Client: What is the target, and where does the binder sit?

Consultant: It is a CopZ zinc binding domain-containing protein from Verrucomicrobiota, possibly just one domain of it. The site spans helices, loops and a little strand, mixing nonpolar patches with charged residues.

Client: Here is the target sequence: MNLTSCCSRAIDDRCPSCGQRGRPVSPTTVSAMLVPEVSSRLPSKPGFLFCQSPECEVVYYQPGSSDLVRLNEVRVEVFQKSTNPDRLVCYCFGHTVRAIQSEVRETGSSSILQDIKSKCSQGLDACERTNPQGSCCLGNVQRLVHQAKGGMTPSPAGGCCCRAGSE

And here is the starting design, a 76-residue minibinder: GSEELRRELAAFDPEYEQVFSALMALMFAIEDGNRAFYERFKPKYDRQMEELARYFPDAPEIRRRIDEILERYRRR

A model of the two together, with the target as the first chain:
Amino acid sequence: MNLTSCCSRAIDDRCPSCGQRGRPVSPTTVSAMLVPEVSSRLPSKPGFLFCQSPECEVVYYQPGSSDLVRLNEVRVEVFQKSTNPDRLVCYCFGHTVRAIQSEVRETGSSSILQDIKSKCSQGLDACERTNPQGSCCLGNVQRLVHQAKGGMTPSPAGGCCCRAGSE
Amino acid sequence: GSEELRRELAAFDPEYEQVFSALMALMFAIEDGNRAFYERFKPKYDRQMEELARYFPDAPEIRRRIDEILERYRRR
């Protein structure tokens, strides 16, 4: 039977819960992130995608499989799916959202960003095993720094998301 | 300098969140003039773009455009 002609194909690259496209993530990352109970039950195979939608409880999925990994099956708090200011943004070196935001507000710059860049250039990062997204945190850190410096409309009413979101 | 590079790469930000972390590392390496950092992260970016191409048919064209930008600013 040719499965490409079967009834449905809608979930090939999209999260089965929220419908957004995920990003490829290695089996190394998924294995490192799973609580032991789940890793013993899931087959070790490639093809996992990471769902980064903030309001979606699914963290990892595989196209064509009914097996999902949800937030409560991941051993760390997932940066994209939490609003906790004490959550990690840099898992390798232990930096929180609050620490970065506070430093930028107080000093106008981020020594944390520079420290991360320095350590990454020395090969000290291990993002494939420590970060649920399976990749470097520098993009996420840079966004936090930018928002804290001059994202002047970080306020919820400041003129973007609230107006667009309702209807 | 670095503002030009950031502006040109920002055109791909909403479309390619999947590669954004490795691309940001390459951008920082160019901005800082750090050749070792660039060489460390270039293979990671390449693997991520190759993996994206398995799922997204426009990924090779987007990669070509990004690679041209990175090479242009790397030579500066």

Consultant: All structures and outcomes here are computed predictions, so real binding may differ.

Client: Binder Y55, in helix 4, rests against target D13, P24 and L49. How does Y55E alter recognition?

Consultant: Recognition is predicted to worsen, and no reliable bound arrangement emerges. Glutamate probably fails to cover P24 and L49 as the ring does, and its charge may repel D13.

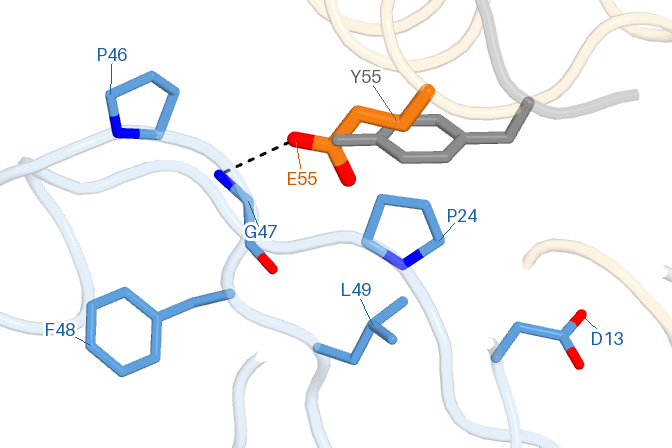
Y55E beside target D13, P24 and L49, with the old side chain gray, the new one orange and target residues blue. In every panel, a dashed line is a polar contact in that particular model; the description keeps to bonds found in a majority of the models.

Client: Binder F28, in helix 3, touches target K117, L138 and Q142. Assume F28L is introduced. Is binding predicted to drop?

Consultant: Yes, it is predicted to drop, and the binder's placement becomes uncertain. Leucine is still nonpolar, but may be too small to span this helical surface.

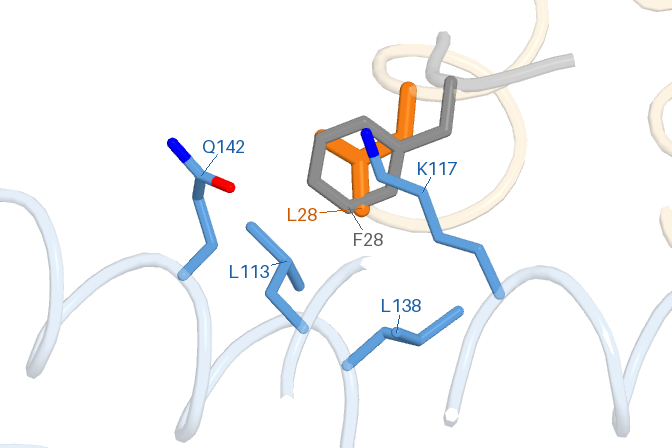
F28L with target L113, K117, L138 and Q142.

Client: Binder E17, in helix 2, forms a salt bridge with target R143, while K44, in helix 4, grazes target D125. Is the E17Q, K44L variant's binding stronger or weaker?

Consultant: Far weaker, by prediction, with no dependable docking. Losing the charge pair is a plausible cause, but the substitutions come together, so neither can take the blame alone.

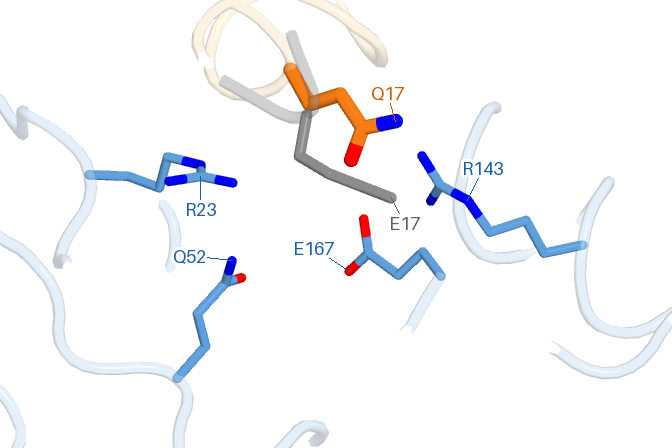
E17Q with target R23, Q52 and R143.

Client: Binder S21, in a loop, hydrogen-bonds to target S135. What does S21D do to recognition?

Consultant: Predicted recognition improves. D21 keeps that bond, adds one to target Q133 and forms a salt bridge with target R23, though binder F37 loses touch with target L138. A carboxylate seems to suit this polar, positively charged spot. The variant becomes the template, the best design so far, on which further substitutions are made.

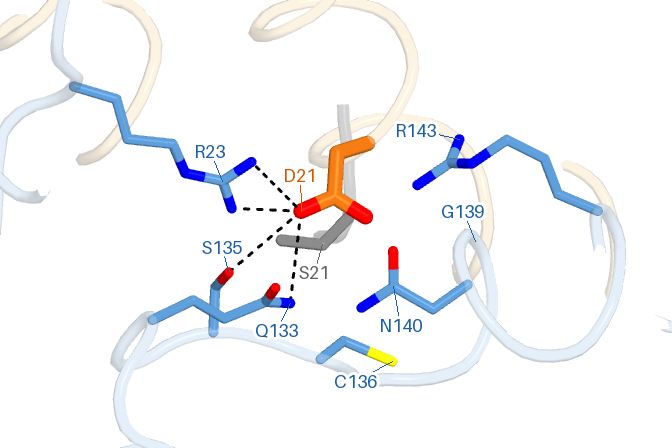
S21D with target R23, Q133 and S135.

Client: Binder F37, in helix 4, lies against target K117, C120 and S121. With F37Y, is binding expected to fall?

Consultant: Yes, it is expected to fall sharply, leaving no trustworthy bound structure. The added hydroxyl may crowd the target helix or be buried without a partner.

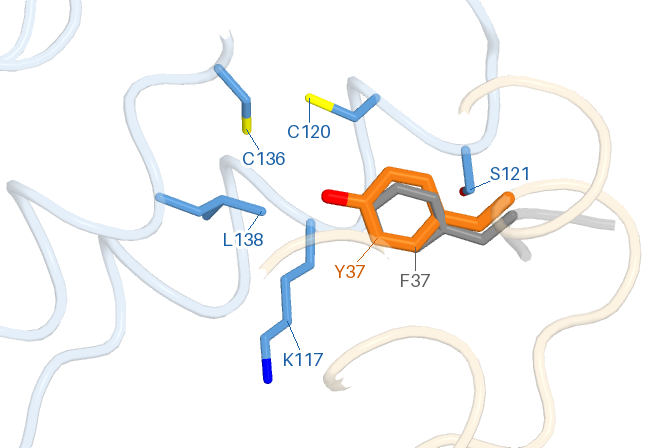
F37Y with target K117, C120 and S121.

Client: Binder L52, also in helix 4, only brushes target P24. Which word fits L52D's binding: stronger or weaker?

Consultant: Stronger, in the prediction, so D52 joins the template. It merely skims target R23 and P24, while binder F56 gains contact with P24 and binder M24 loses target Q142. Nearby target arginines may favor a negative charge, but these light contacts don't settle the reason.

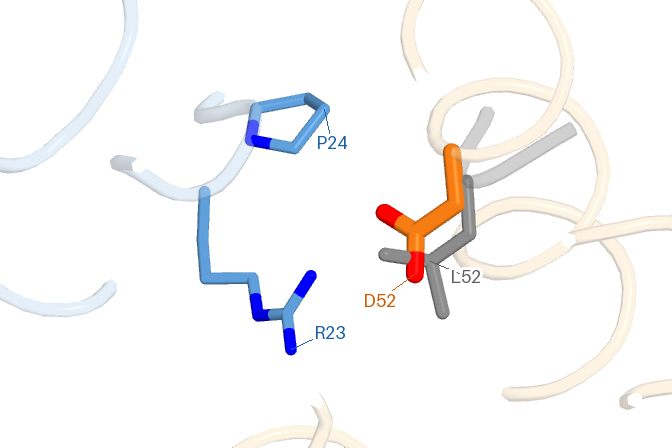
L52D with target R23 and P24.

Client: Binder Y55 now sits against target P24 and L49. How does Y55F affect recognition?

Consultant: Predicted recognition is about unchanged, and the template keeps Y55. F55 retains those contacts and reaches target G47 and P63, while binder F41 meets target C136. Given the glutamate result, the ring seems to matter more than its hydroxyl.

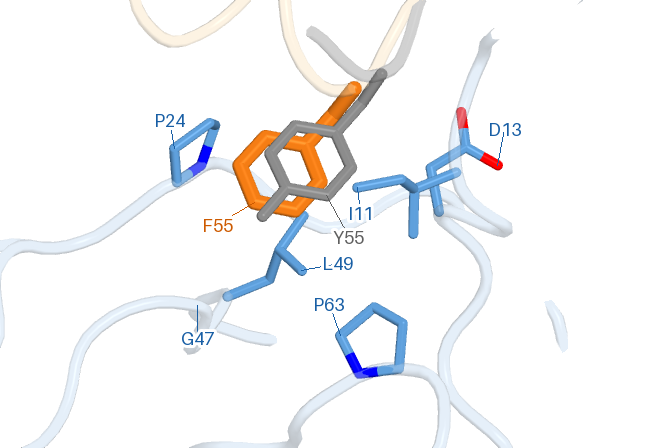
Y55F with target P24, G47, L49 and P63.

Client: Suppose Y55F, at that same patch, comes with F37L, where binder F37 touches target C120 and S121. Is binding predicted to drop?

Consultant: No, it is predicted to rise, and both enter the template. L37 keeps those neighbors, F55 again adds target G47 and P63, and binder M24 and F41 regain target Q142 and C136, respectively. Since Y55F alone is neutral, the gain points to F37L, possibly in concert with F55. A smaller side chain may seat better against this helix.

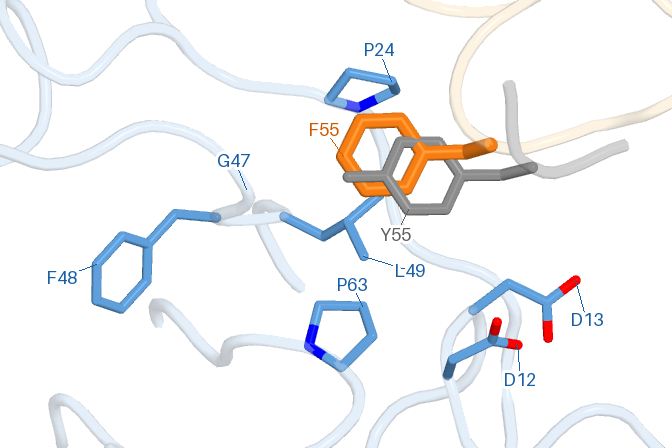
Y55F, from the paired variant, with target P24, G47, L49 and P63.

Client: Binder L37 now contacts target C120 and S121. Is binding stronger or weaker with L37I?

Consultant: Much weaker, as modelled. I37 touches target K117 and S121 but leaves C120; binder F28 loses target L113, and binder R40 loses S121. Isoleucine branches closer to the backbone, which may disturb the neighboring packing.

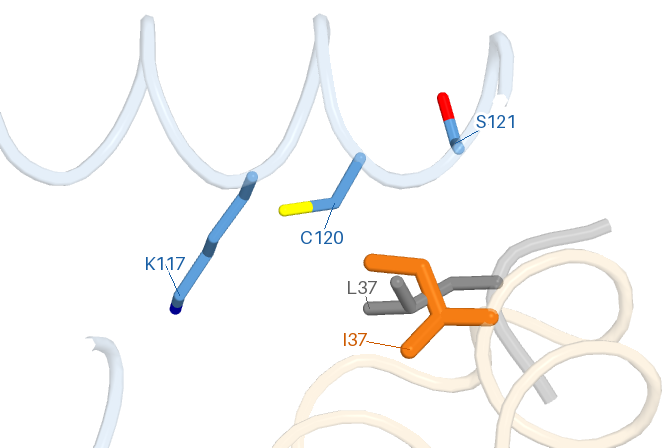
L37I with target K117, C120 and S121.

Client: Binder L23, in a loop, makes no lasting target contact. How does L23G change recognition?

Consultant: Recognition is predicted to improve, and the template takes G23. Glycine makes no lasting contact either, but binder R6 now hydrogen-bonds to target Q142 and the G139 backbone, despite approaching the like-charged R143. Binder R40 and F56 lose target S121 and P24, respectively. The benefit looks indirect, perhaps from a loop freer to rearrange.

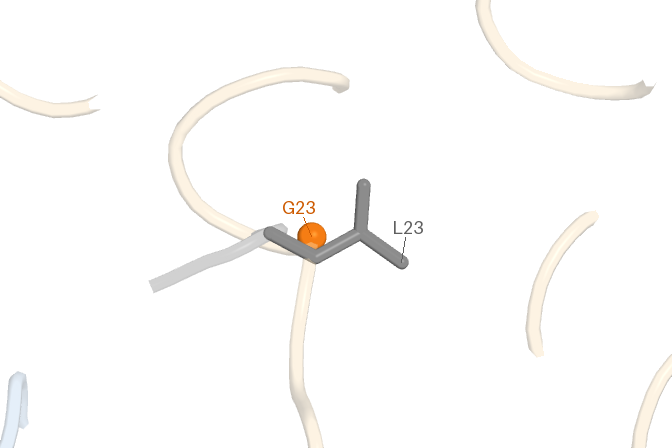
L23G, with no target residue near enough to be drawn.

Client: Binder M24, in helix 3, lies on target G139 and Q142. Would M24F lower predicted binding?

Consultant: No, it is predicted to stay about level, so M24 remains. F24 covers G139 but loses Q142. The surface over this glycine apparently accepts either nonpolar side chain.

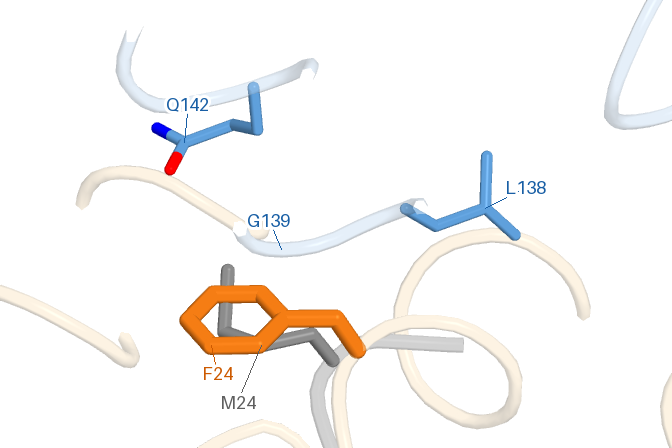
M24F with target L138, G139 and Q142.

Client: In helix 4, binder R40 hydrogen-bonds to the target's C120 backbone, touches G123 and forms a salt bridge with D125. Binder F41 meets target C120 and C136. Stronger or weaker with R40W and F41Y together?

Consultant: Predicted binding is far weaker. W40 touches G123 and hydrogen-bonds to D125, and Y41 keeps both cysteines, but the binder shifts. Its R6 loses the bond to target G139, its E15 the salt bridge to R14, and its F28 the contact with L113. Trading arginine's charge for bulk may be responsible, though this pair alone cannot show that.

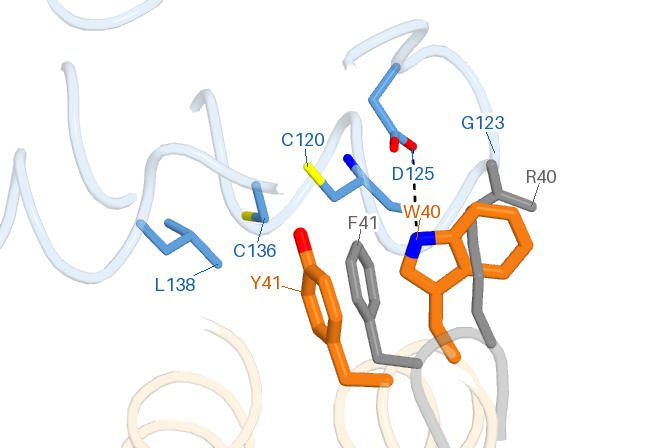
R40W and F41Y with target C120, G123, D125 and C136.

Client: How does F41L, replacing the binder ring on target C120 and C136, alter recognition?

Consultant: Modelled recognition worsens. L41 only grazes target C136 and L138, and binder R6 loses its hydrogen bonds. New salt bridges, from binder D21 to target R143 and binder K44 to target D125, don't compensate. Leucine probably lacks the reach to cover the cysteines.

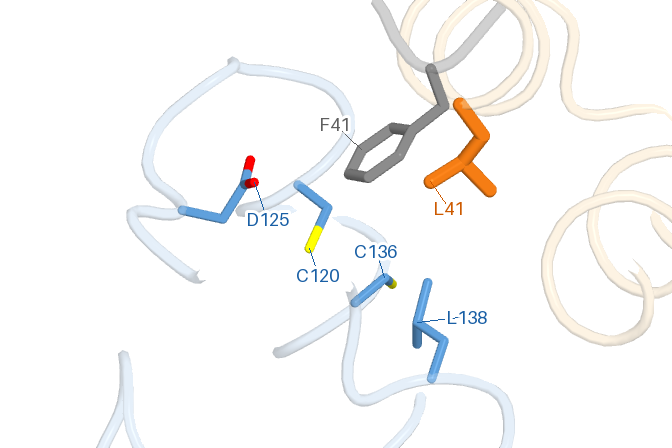
F41L with target C120, C136 and L138.

Client: Assume F41Y alone is introduced against those cysteines. Is binding expected to drop?

Consultant: No, it is expected to hold roughly steady, and the template keeps F41. Y41 preserves the packing and hydrogen-bonds to target D125, while binder E3 reaches target H146. Either ring seems adequate, which implicates R40W in the earlier pair's loss.

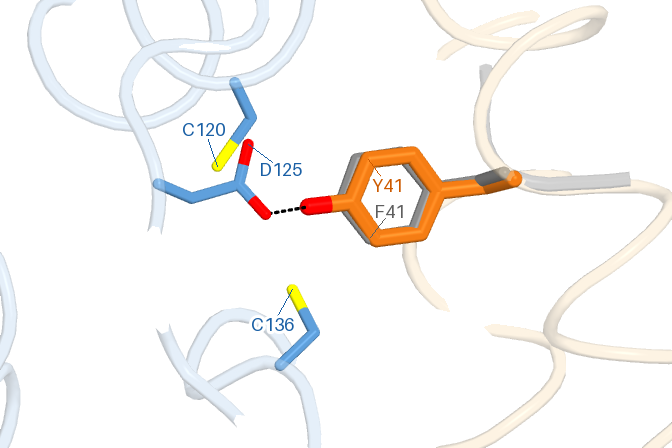
F41Y with target C120, D125 and C136.

Client: Binder Y16, in helix 2, leans on target R21. Is the Y16A variant stronger or weaker?

Consultant: Neither; predicted binding is about equal, so Y16 stays. A16 has no persistent contact, and binder E17 and V19 lose backbone hydrogen bonds to target R143 and R23. Binder E15 moves against target R21 and binder E3 against target H146, perhaps offsetting the losses.

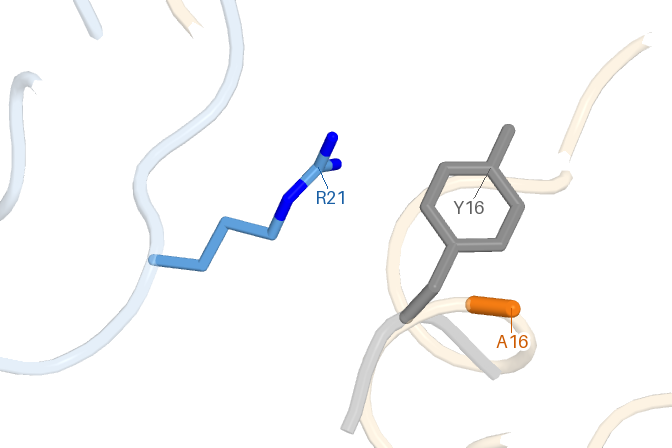
Y16A with target R21.

Client: Binder D58, in helix 5, forms a salt bridge with target R21. What does D58P do to recognition?

Consultant: Recognition is predicted to worsen. P58 has no stable target contact, binder Y16 and D52 also lose R21, and binder F55 loses its backbone hydrogen bond to target D13. Binder E15 pairs with R21 instead, and F55 reaches target I11. Proline removes the charge and may also distort the local backbone.

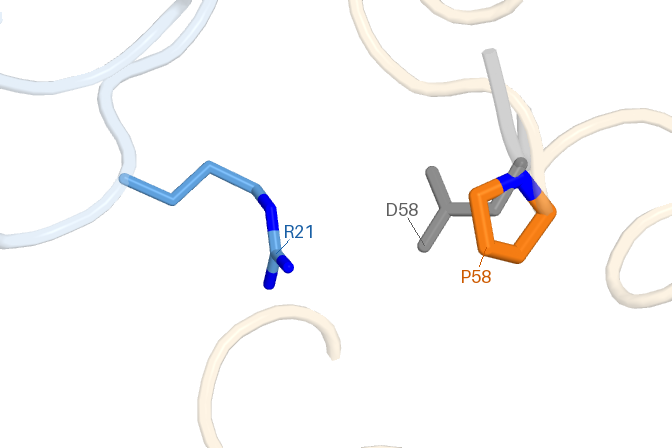
D58P with target R21.

Client: Which design comes out best overall?

Consultant: The template carrying S21D, L23G, F37L, L52D and Y55F. It is predicted to bind far better than the start, with a confidently modelled interface.

Its sequence is: GSEELRRELAAFDPEYEQVFDAGMALMFAIEDGNRALYERFKPKYDRQMEEDARFFPDAPEIRRRIDEILERYRRR

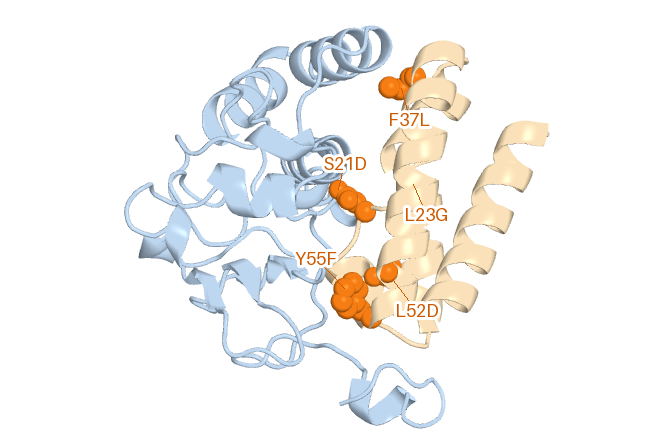
The final complex, with the target pale blue, the binder pale orange and side chains that differ from the start as orange spheres.

Client: So what does this target want from a binder?

Consultant: The predictions favor well-fitted nonpolar side chains bordered by complementary charges. On the binder, that means an aromatic ring at 55 over target P24 and L49, phenylalanine at 28 against target K117 and L138, and phenylalanine or tyrosine at 41 over target C120 and C136. Position 37 is sensitive to shape, with leucine, alongside F55, faring best.

They also favor aspartate at binder 21 facing target R23, aspartates at 52 and 58 near target R21, and arginine at 40 facing target D125. Binder E17 is probably worth keeping opposite target R143, though it is never changed alone. Glycine at binder 23 seems to help indirectly, while 16 tolerates alanine and 24 phenylalanine.

The predictions argue against glutamate at 55, leucine at 28 or 41, tyrosine or isoleucine at 37, tryptophan at 40, proline at 58, and E17Q combined with K44L.